# Nanobody variants against a bacterial antitoxin

Target, a bacterial antitoxin (possibly one domain of it): MNERITIDANICHGKPVIKGTRVLVANILSALGSGDSIEEILNDYPNITREDIFAAIKFGGQLSRFEELPYEEKVL

Starting nanobody (VHH): QVQLVESGGGLVQPGGSLRLSCAASGFTFRKFSMNWVRQPPGKGLEWVSGIYAFLGYTVYADSVEGRFTIIRDNDKKMVYLQMTSLKTEDTAVYYCAKDNPYSSDDSLEALDHEGQGTQVTVSS

Computed backbone of the complex, before any changes:
Amino acid sequence: MNERITIDANICHGKPVIKGTRVLVANILSALGSGDSIEEILNDYPNITREDIFAAIKFGGQLSRFEELPYEEKVL
Amino acid sequence: QVQLVESGGGLVQPGGSLRLSCAASGFTFRKFSMNWVRQPPGKGLEWVSGIYAFLGYTVYADSVEGRFTIIRDNDKKMVYLQMTSLKTEDTAVYYCAKDNPYSSDDSLEALDHEGQGTQVTVSS
Repeated sequence: MNERITIDANICHGKPVIKGTRVLVANILSALGSGDSIEEILNDYPNITREDIFAAIKFGGQLSRFEELPYEEKVL
Repeated sequence: QVQLVESGGGLVQPGGSLRLSCAASGFTFRKFSMNWVRQPPGKGLEWVSGIYAFLGYTVYADSVEGRFTIIRDNDKKMVYLQMTSLKTEDTAVYYCAKDNPYSSDDSLEALDHEGQGTQVTVSS
């Protein structure tokens, strides 16, 4: 469970956001990938914290494992 | 400090086309989702379309989907709304809006609209 991240259909069309905000996890990760510093991200998104940025990174790391279902029954 | 300047409105006949422009400044444009909202005569604000930062995913209100296209240009710090197949119900003042980072939902209050808007009038 990622307690700092919310997925809610009524917020940003169900895309992952920092809890209590409309700051997309995807935007945090894309900003980092563009070479932005944590300080630059916090200046542009002042309603999130450094811990929220680390939570977004952890979420991306968890998602990148992209694990399949435990079994392969879909051929039924 | 956030400045949003809309232009490109005008008078058109039903079925016509217009392209609205929004020049943005005072914030790191590429990091924020941008939206168009409109205010029909004597009515409240109505969300029209949005475009996400970075990957550029687009979203449209049902009433305009298939007729309007939102576009952003990060180099010029511009947002556009290409409108086609215009209807009389599209008559409104159109505002460009930046996402408010402090909002926790998708309400119209979650949008910062600082401009004076641009008038679109669709009349037969």

The site spans target helices bearing N27, S30, A31, I41 and D44, and loops bearing I11 to K15, G20 to L24, D36, Y45 and N47. At the start, binder residues 28 to 32 face the acidic patch around target D36 and D44. Binder Y52 and F54 lie against target L24 and N27, respectively, and the long CDR3 loop gathers around target R22. Numbering is sequential along each chain, with no antibody scheme.

All structures and binding outcomes here are computer predictions, not measurements. Each trial mutates the best design so far, the incumbent, and is compared with it.

## Trial 1: F32->R/D106->E

Here's my read on F32->R/D106->E: probably a loss in predicted affinity. In the incumbent, binder F32 rests on target D44 and Y45, while binder D106 touches target I11, hydrogen-bonds to the C12 backbone and forms a salt bridge with R22. The variant has no reliable modelled structure, so the effects of losing the ring and lengthening the acid cannot be traced. Neither mutation is kept.

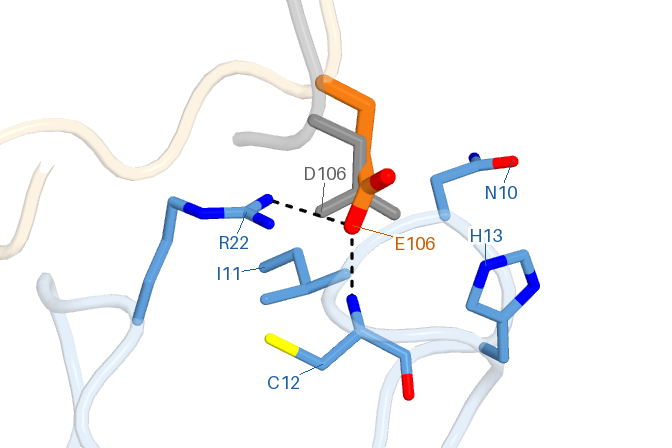
D106->E, with the old side chain in gray, the new one in orange, and target I11, C12, H13 and R22 in blue. Dashes in these pictures mark polar contacts in a single prediction; the text follows the consensus of the predictions, so the two can differ.

## Trial 2: S104->V

With S104->V, the binder is expected to bind about as tightly as before. Serine only grazes target I11 and G20 to R22, whereas valine settles against G20. A few contacts appear nearby, including a backbone hydrogen bond between binder P101 and target R22, but they bring no clear benefit. The incumbent keeps S104.

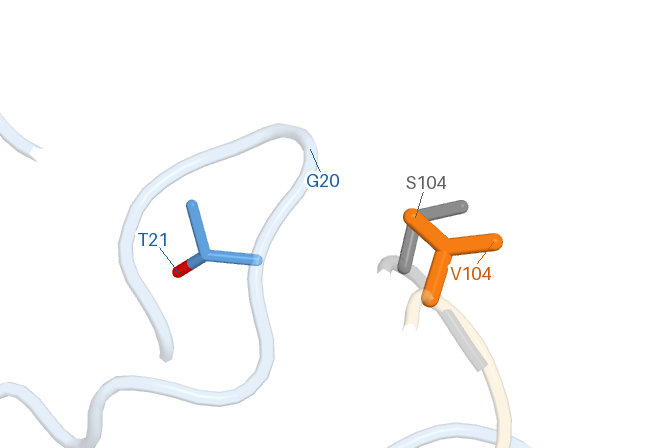
S104->V beside target G20 and T21.

## Trial 3: K31->Y/S103->L

With K31->Y/S103->L, the predicted affinity for the target rises. Binder K31 forms salt bridges with target D36 and D44. Tyrosine gives these up but hydrogen-bonds to D36, retains the backbone bond to target Y45, and extends the packing to target A31 and I41. The ring may suit the nonpolar surface beside these acids. Binder L103 makes the same backbone bond to target R22 as serine, so the contacts point to position 31, though this trial does not isolate it. Both mutations carry forward.

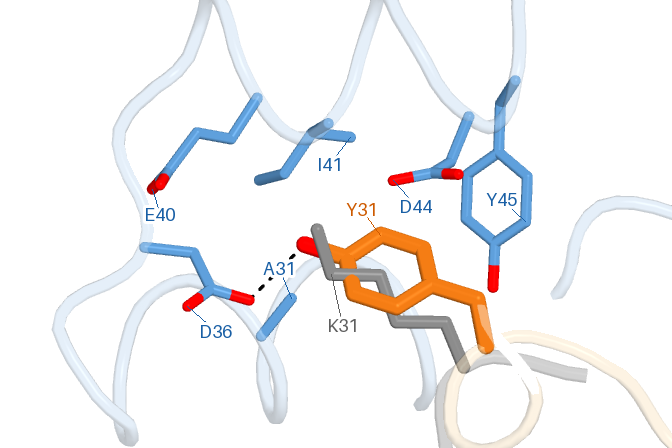
K31->Y among target A31, D36, I41, D44 and Y45.

## Trial 4: P101->N/Y102->T

Following P101->N/Y102->T, the binder is predicted to bind the target much more tightly. Binder N101 keeps the backbone bond to target N47, adds a backbone-to-backbone bond with R22 and lies against V23. Unlike proline, asparagine has a backbone NH to donate and allows more conformations. Binder T102 largely gives up the tyrosine's packing on target P46 and N47, while binder L103 now nestles against target I11, G20 and T21. The loop seems to seat better, through either mutation or both. This variant becomes the incumbent.

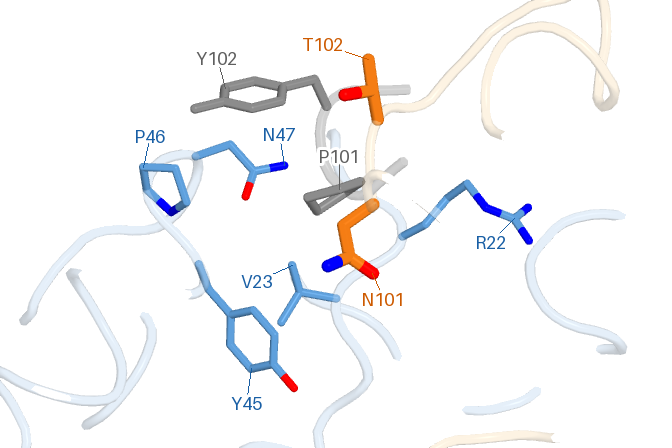
P101->N/Y102->T with target R22, V23, Y45, P46 and N47.

## Trial 5: Y57->D

My read on Y57->D is a probable gain in predicted affinity. Binder Y57, in CDR2, leans on target K15. Aspartate preserves that contact and adds a salt bridge to the lysine. With only one residue changed, charge pairing is the likely reason. D57 joins the incumbent.

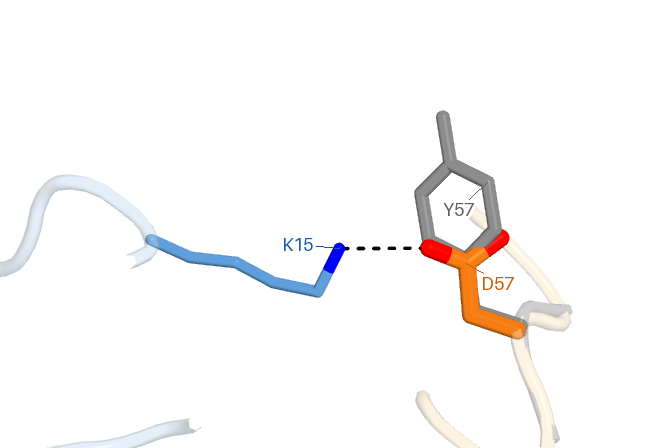
Y57->D next to target K15.

## Trial 6: T28->R/D99->W

With T28->R/D99->W, the binder is expected to bind far less tightly. In the incumbent, binder T28 hydrogen-bonds to target D44, and binder D99 pairs with target R22. Tryptophan cannot replace that salt bridge, and arginine may be too long for the threonine's place despite the nearby acids. The variant cannot be placed on the target with confidence, so both ideas are conjecture. The incumbent stands.

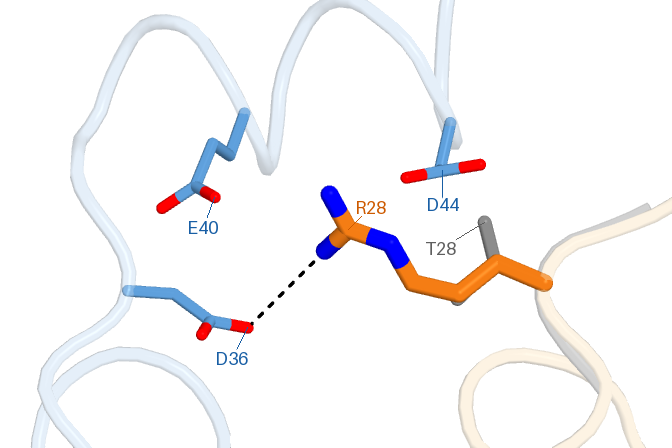
T28->R near target D36, E40 and D44.

## Trial 7: Y31->K/N101->G

With Y31->K/N101->G, the computed affinity falls sharply. Lysine restores the salt bridges to target D36 and D44 but no longer reaches target A31 or I41. Glycine holds both backbone bonds at binder position 101 and loses the contact with target V23. Each mutation removes packing, and the recovered charge pairs apparently do not compensate. Both are discarded.

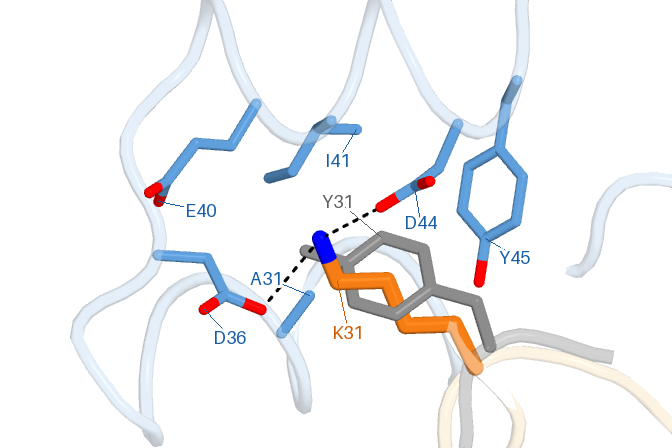
Y31->K among target A31, D36, I41, D44 and Y45.

## Trial 8: Y31->A/F54->I

Following Y31->A/F54->I, the binder is predicted to hold the target much less tightly. Alanine at binder position 31 retains only the packing and backbone bond with target Y45. Binder I54 still meets target N27 and S30 but misses target A31, which phenylalanine covers. Removing two rings from neighbouring surfaces plausibly explains the loss, although their shares are unknown. The incumbent is unchanged.

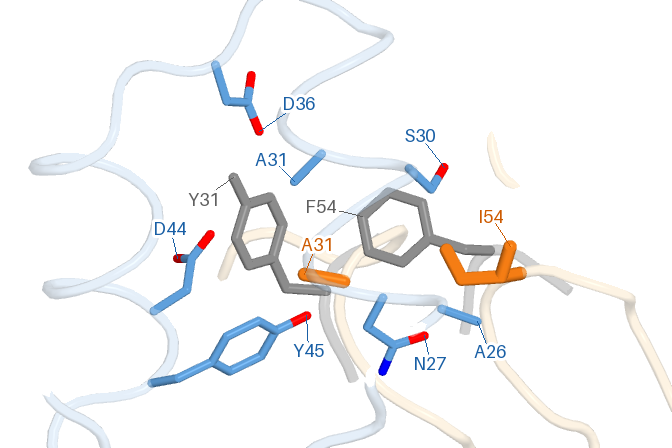
Y31->A/F54->I with target N27, S30, A31, D36, D44 and Y45.

## Trial 9: Y31->R/N101->H

Here's my read on Y31->R/N101->H: probably a large loss in predicted affinity. Binder R31 forms salt bridges with target D36, E40 and D44 but, like lysine, loses target A31 and I41. Binder H101 keeps the asparagine's contacts and also touches target Y45, while binder T28 stops packing against target D44. Charge pairing again looks like a poor substitute for tyrosine, though the bulkier histidine may contribute. Neither mutation is kept.

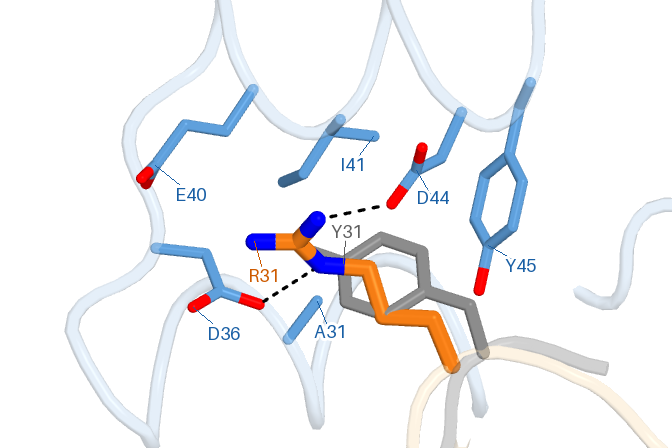
Y31->R among target A31, D36, E40, I41 and D44.

## Trial 10: N101->G

With N101->G alone, the binder is expected to bind less tightly. The backbone bonds to target R22 and N47 survive, but the packing on V23 goes. That lost contact, perhaps with glycine's extra flexibility, may account for the result. The drop is smaller than in trial 7, which suggests that Y31->K carries its own cost there. N101 stays.

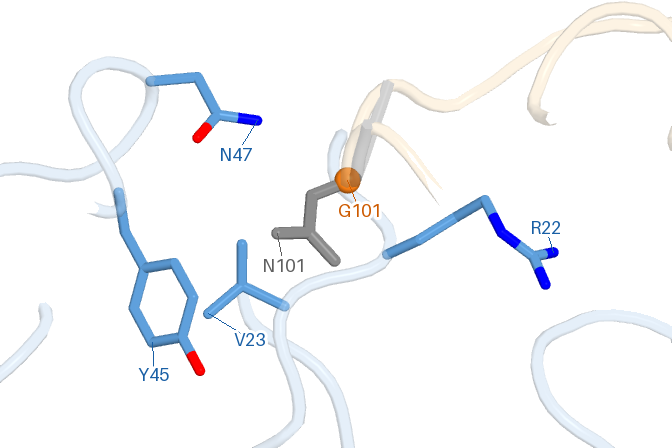
N101->G beside target R22, V23, Y45 and N47.

## Trial 11: F32->D/A53->L

With F32->D/A53->L, the modelled affinity falls steeply. In the incumbent, binder F32 lies against target D44, and binder A53 just brushes target N27. Aspartate could be repelled by D44, and leucine could crowd the helix, but there is no trustworthy structure in which to check either idea. The incumbent stands.

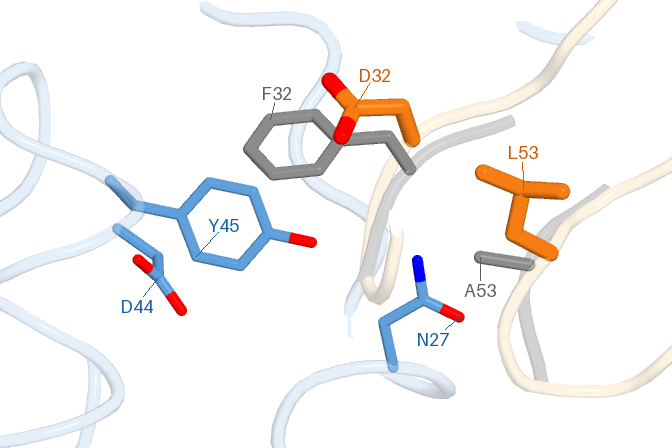
F32->D/A53->L with target N27, D44 and Y45.

## Trial 12: D99->Q

Following D99->Q, the binder is predicted to bind the target less tightly. The salt bridge from binder D99 to target R22 disappears, and neutral glutamine makes only marginal contact with the arginine. A negative charge appears to be useful here, and D99 is retained.

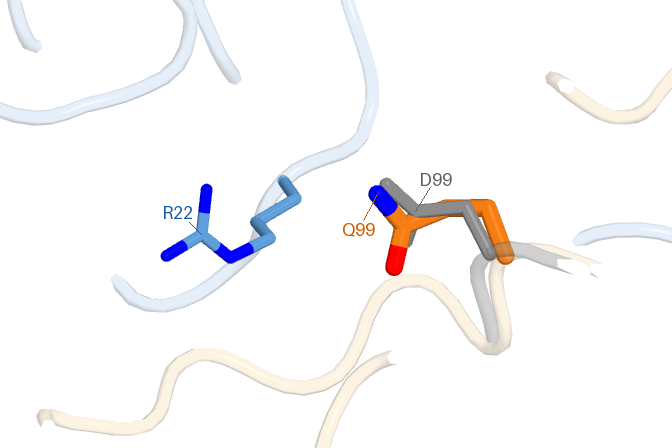
D99->Q next to target R22.

## Trial 13: F32->R/F54->Q

I read F32->R/F54->Q as a probable large loss in predicted affinity. The mutations remove the binder rings that cover target D44 and the helix face of N27, S30 and A31. Arginine might be expected to pair with D44, but the variant's placement is too uncertain for contacts to explain the result. Both phenylalanines stay.

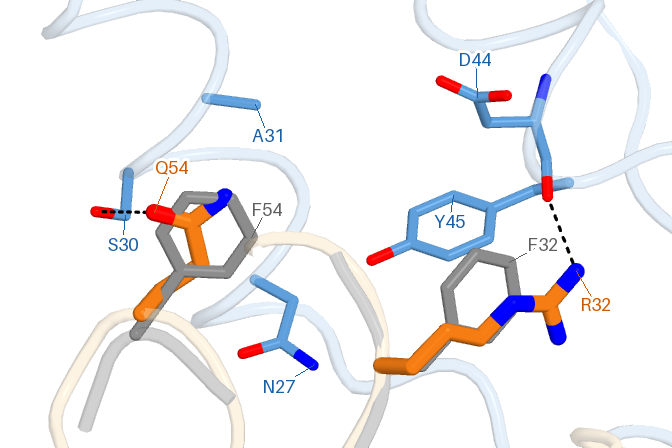
F32->R/F54->Q with target N27, S30, A31, D44 and Y45.

## Trial 14: Y52->H

With Y52->H, the binder is expected to bind less tightly. Binder Y52 hydrogen-bonds to target H13 and the C12 backbone, and packs against C12, K15 and L24. Histidine keeps only the L24 contact. Its smaller ring probably cannot span the distance to the loop that the tyrosine hydroxyl reaches. The incumbent keeps Y52.

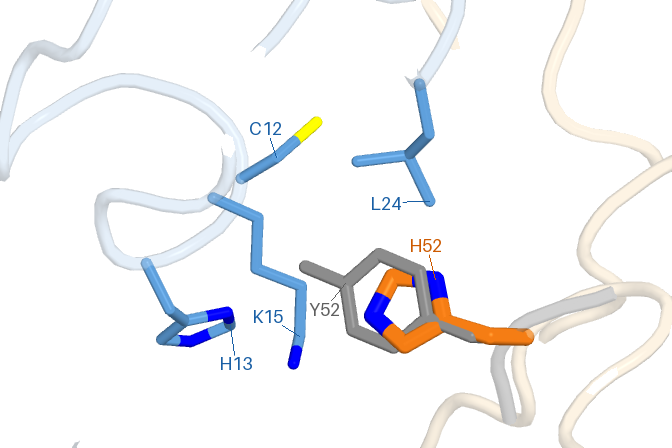
Y52->H among target C12, H13, K15 and L24.

## Trial 15: L55->Q/L103->N

With L55->Q/L103->N, the predicted affinity falls. Binder L55 hardly meets the target, and glutamine adds a hydrogen bond to target S30. Binder N103, however, loses the leucine's snug fit on target I11, G20 and T21. Elsewhere, binder D99 gains packing on target R22, and binder Y31 loses packing on target D36. Lost nonpolar contact may outweigh the new hydrogen bond. Neither mutation carries forward.

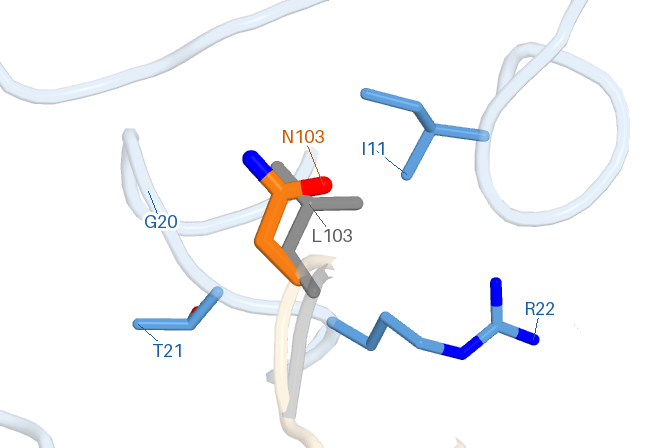
L103->N beside target I11, G20, T21 and R22.

## Trial 16: Y52->N/D99->Q

Following Y52->N/D99->Q, modelled binding is much weaker. Binder N52 only skims target K15, and binder Q99 again lacks the salt bridge to target R22. Binder F32, D57 and L103 also lose packing on target D44, K15 and I11, respectively. The loss exceeds that of D99->Q alone, consistent with Y52 helping to hold the wider interface in place. The incumbent stands.

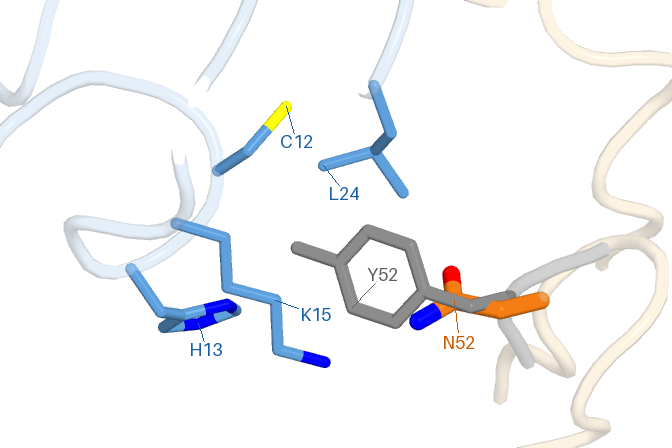
Y52->N among target C12, H13, K15 and L24.

## Trial 17: F32->N/F54->Q

Here's my read on F32->N/F54->Q: probably a large drop in predicted affinity. Polar amides replace the binder rings on target D44 and on N27, S30 and A31, and no dependable bound structure emerges. The result resembles trial 13, so arginine's charge is unlikely to be the whole problem there. Both trials share F54->Q, which leaves the role of position 32 unresolved. The variant is set aside.

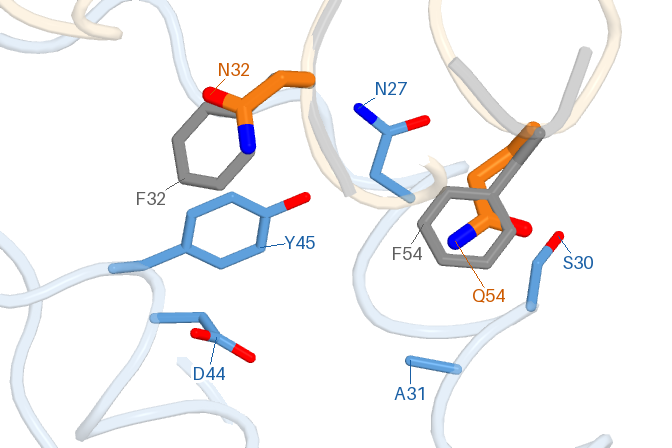
F32->N/F54->Q with target N27, S30, A31, D44 and Y45.

## Trial 18: A53->Q/F54->Q

With A53->Q/F54->Q, the binder is expected to bind far less tightly. Binder Q53 touches and hydrogen-bonds to target N27, binder Q54 bonds to target S30, and binder Y31 gains a backbone bond to N27. In exchange, the phenylalanine's packing across the helix is lost, as is that of binder T28 on target D44. Surface hydrogen bonds compete with water and may be worth less than the ring's coverage. The incumbent is unchanged.

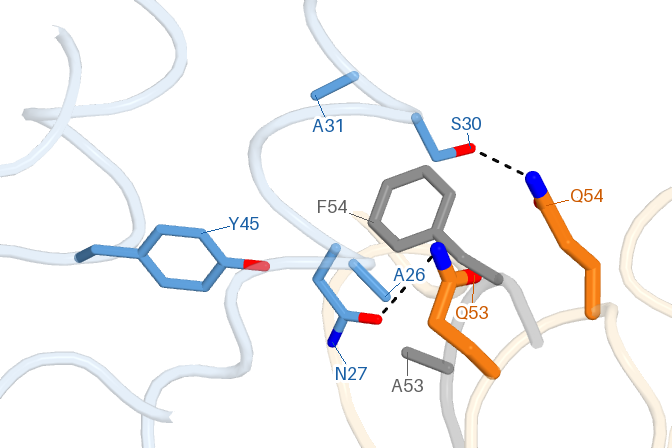
A53->Q/F54->Q with target A26, N27, S30, A31 and Y45.

## The final design

The best design overall is the incumbent from trial 5, carrying K31->Y/Y57->D/P101->N/Y102->T/S103->L. It is predicted to bind far more tightly than the start, and its interface is modelled with confidence.

Final sequence: QVQLVESGGGLVQPGGSLRLSCAASGFTFRYFSMNWVRQPPGKGLEWVSGIYAFLGDTVYADSVEGRFTIIRDNDKKMVYLQMTSLKTEDTAVYYCAKDNNTLSDDSLEALDHEGQGTQVTVSS

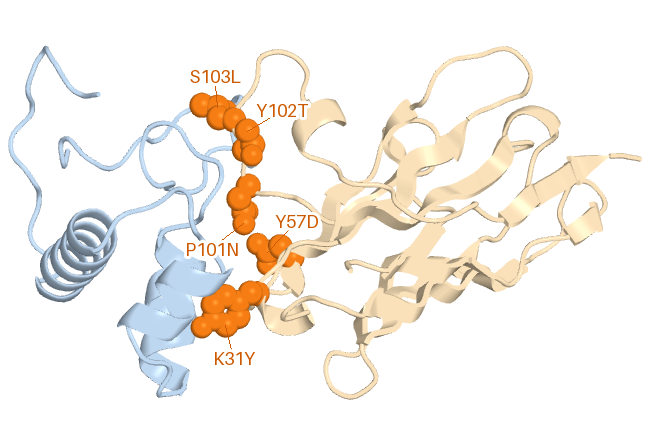
The whole final complex, with the target in pale blue, the binder in pale orange, and side chains that differ from the start as orange spheres.

## What this target wants from a binder

The predictions favor aromatic side chains at three binder positions. Y31 reaches target A31 and I41 while hydrogen-bonding to D36, Y52 links target L24 to the C12 and H13 loop, and F54 covers target N27, S30 and A31. Binder T28 and F32, both on target D44, also look worth keeping, though they and F54 are only ever changed alongside another residue.

Acids are favored opposite the target's basic residues, with binder D57 facing K15 and binder D99 facing R22. In CDR3, the preferred arrangement has N101 bonding through its backbone to target R22 and N47 while touching V23, followed by T102 and a nonpolar L103 against target I11, G20 and T21.

The predictions argue against neutralizing binder D99, shortening Y52 or putting glycine at 101. They also disfavor variants with polar replacements for binder F32, F54 or L103, or with lysine or arginine at 31, however inviting the acidic patch looks. On this surface, added polar contacts fare best when the existing packing is preserved.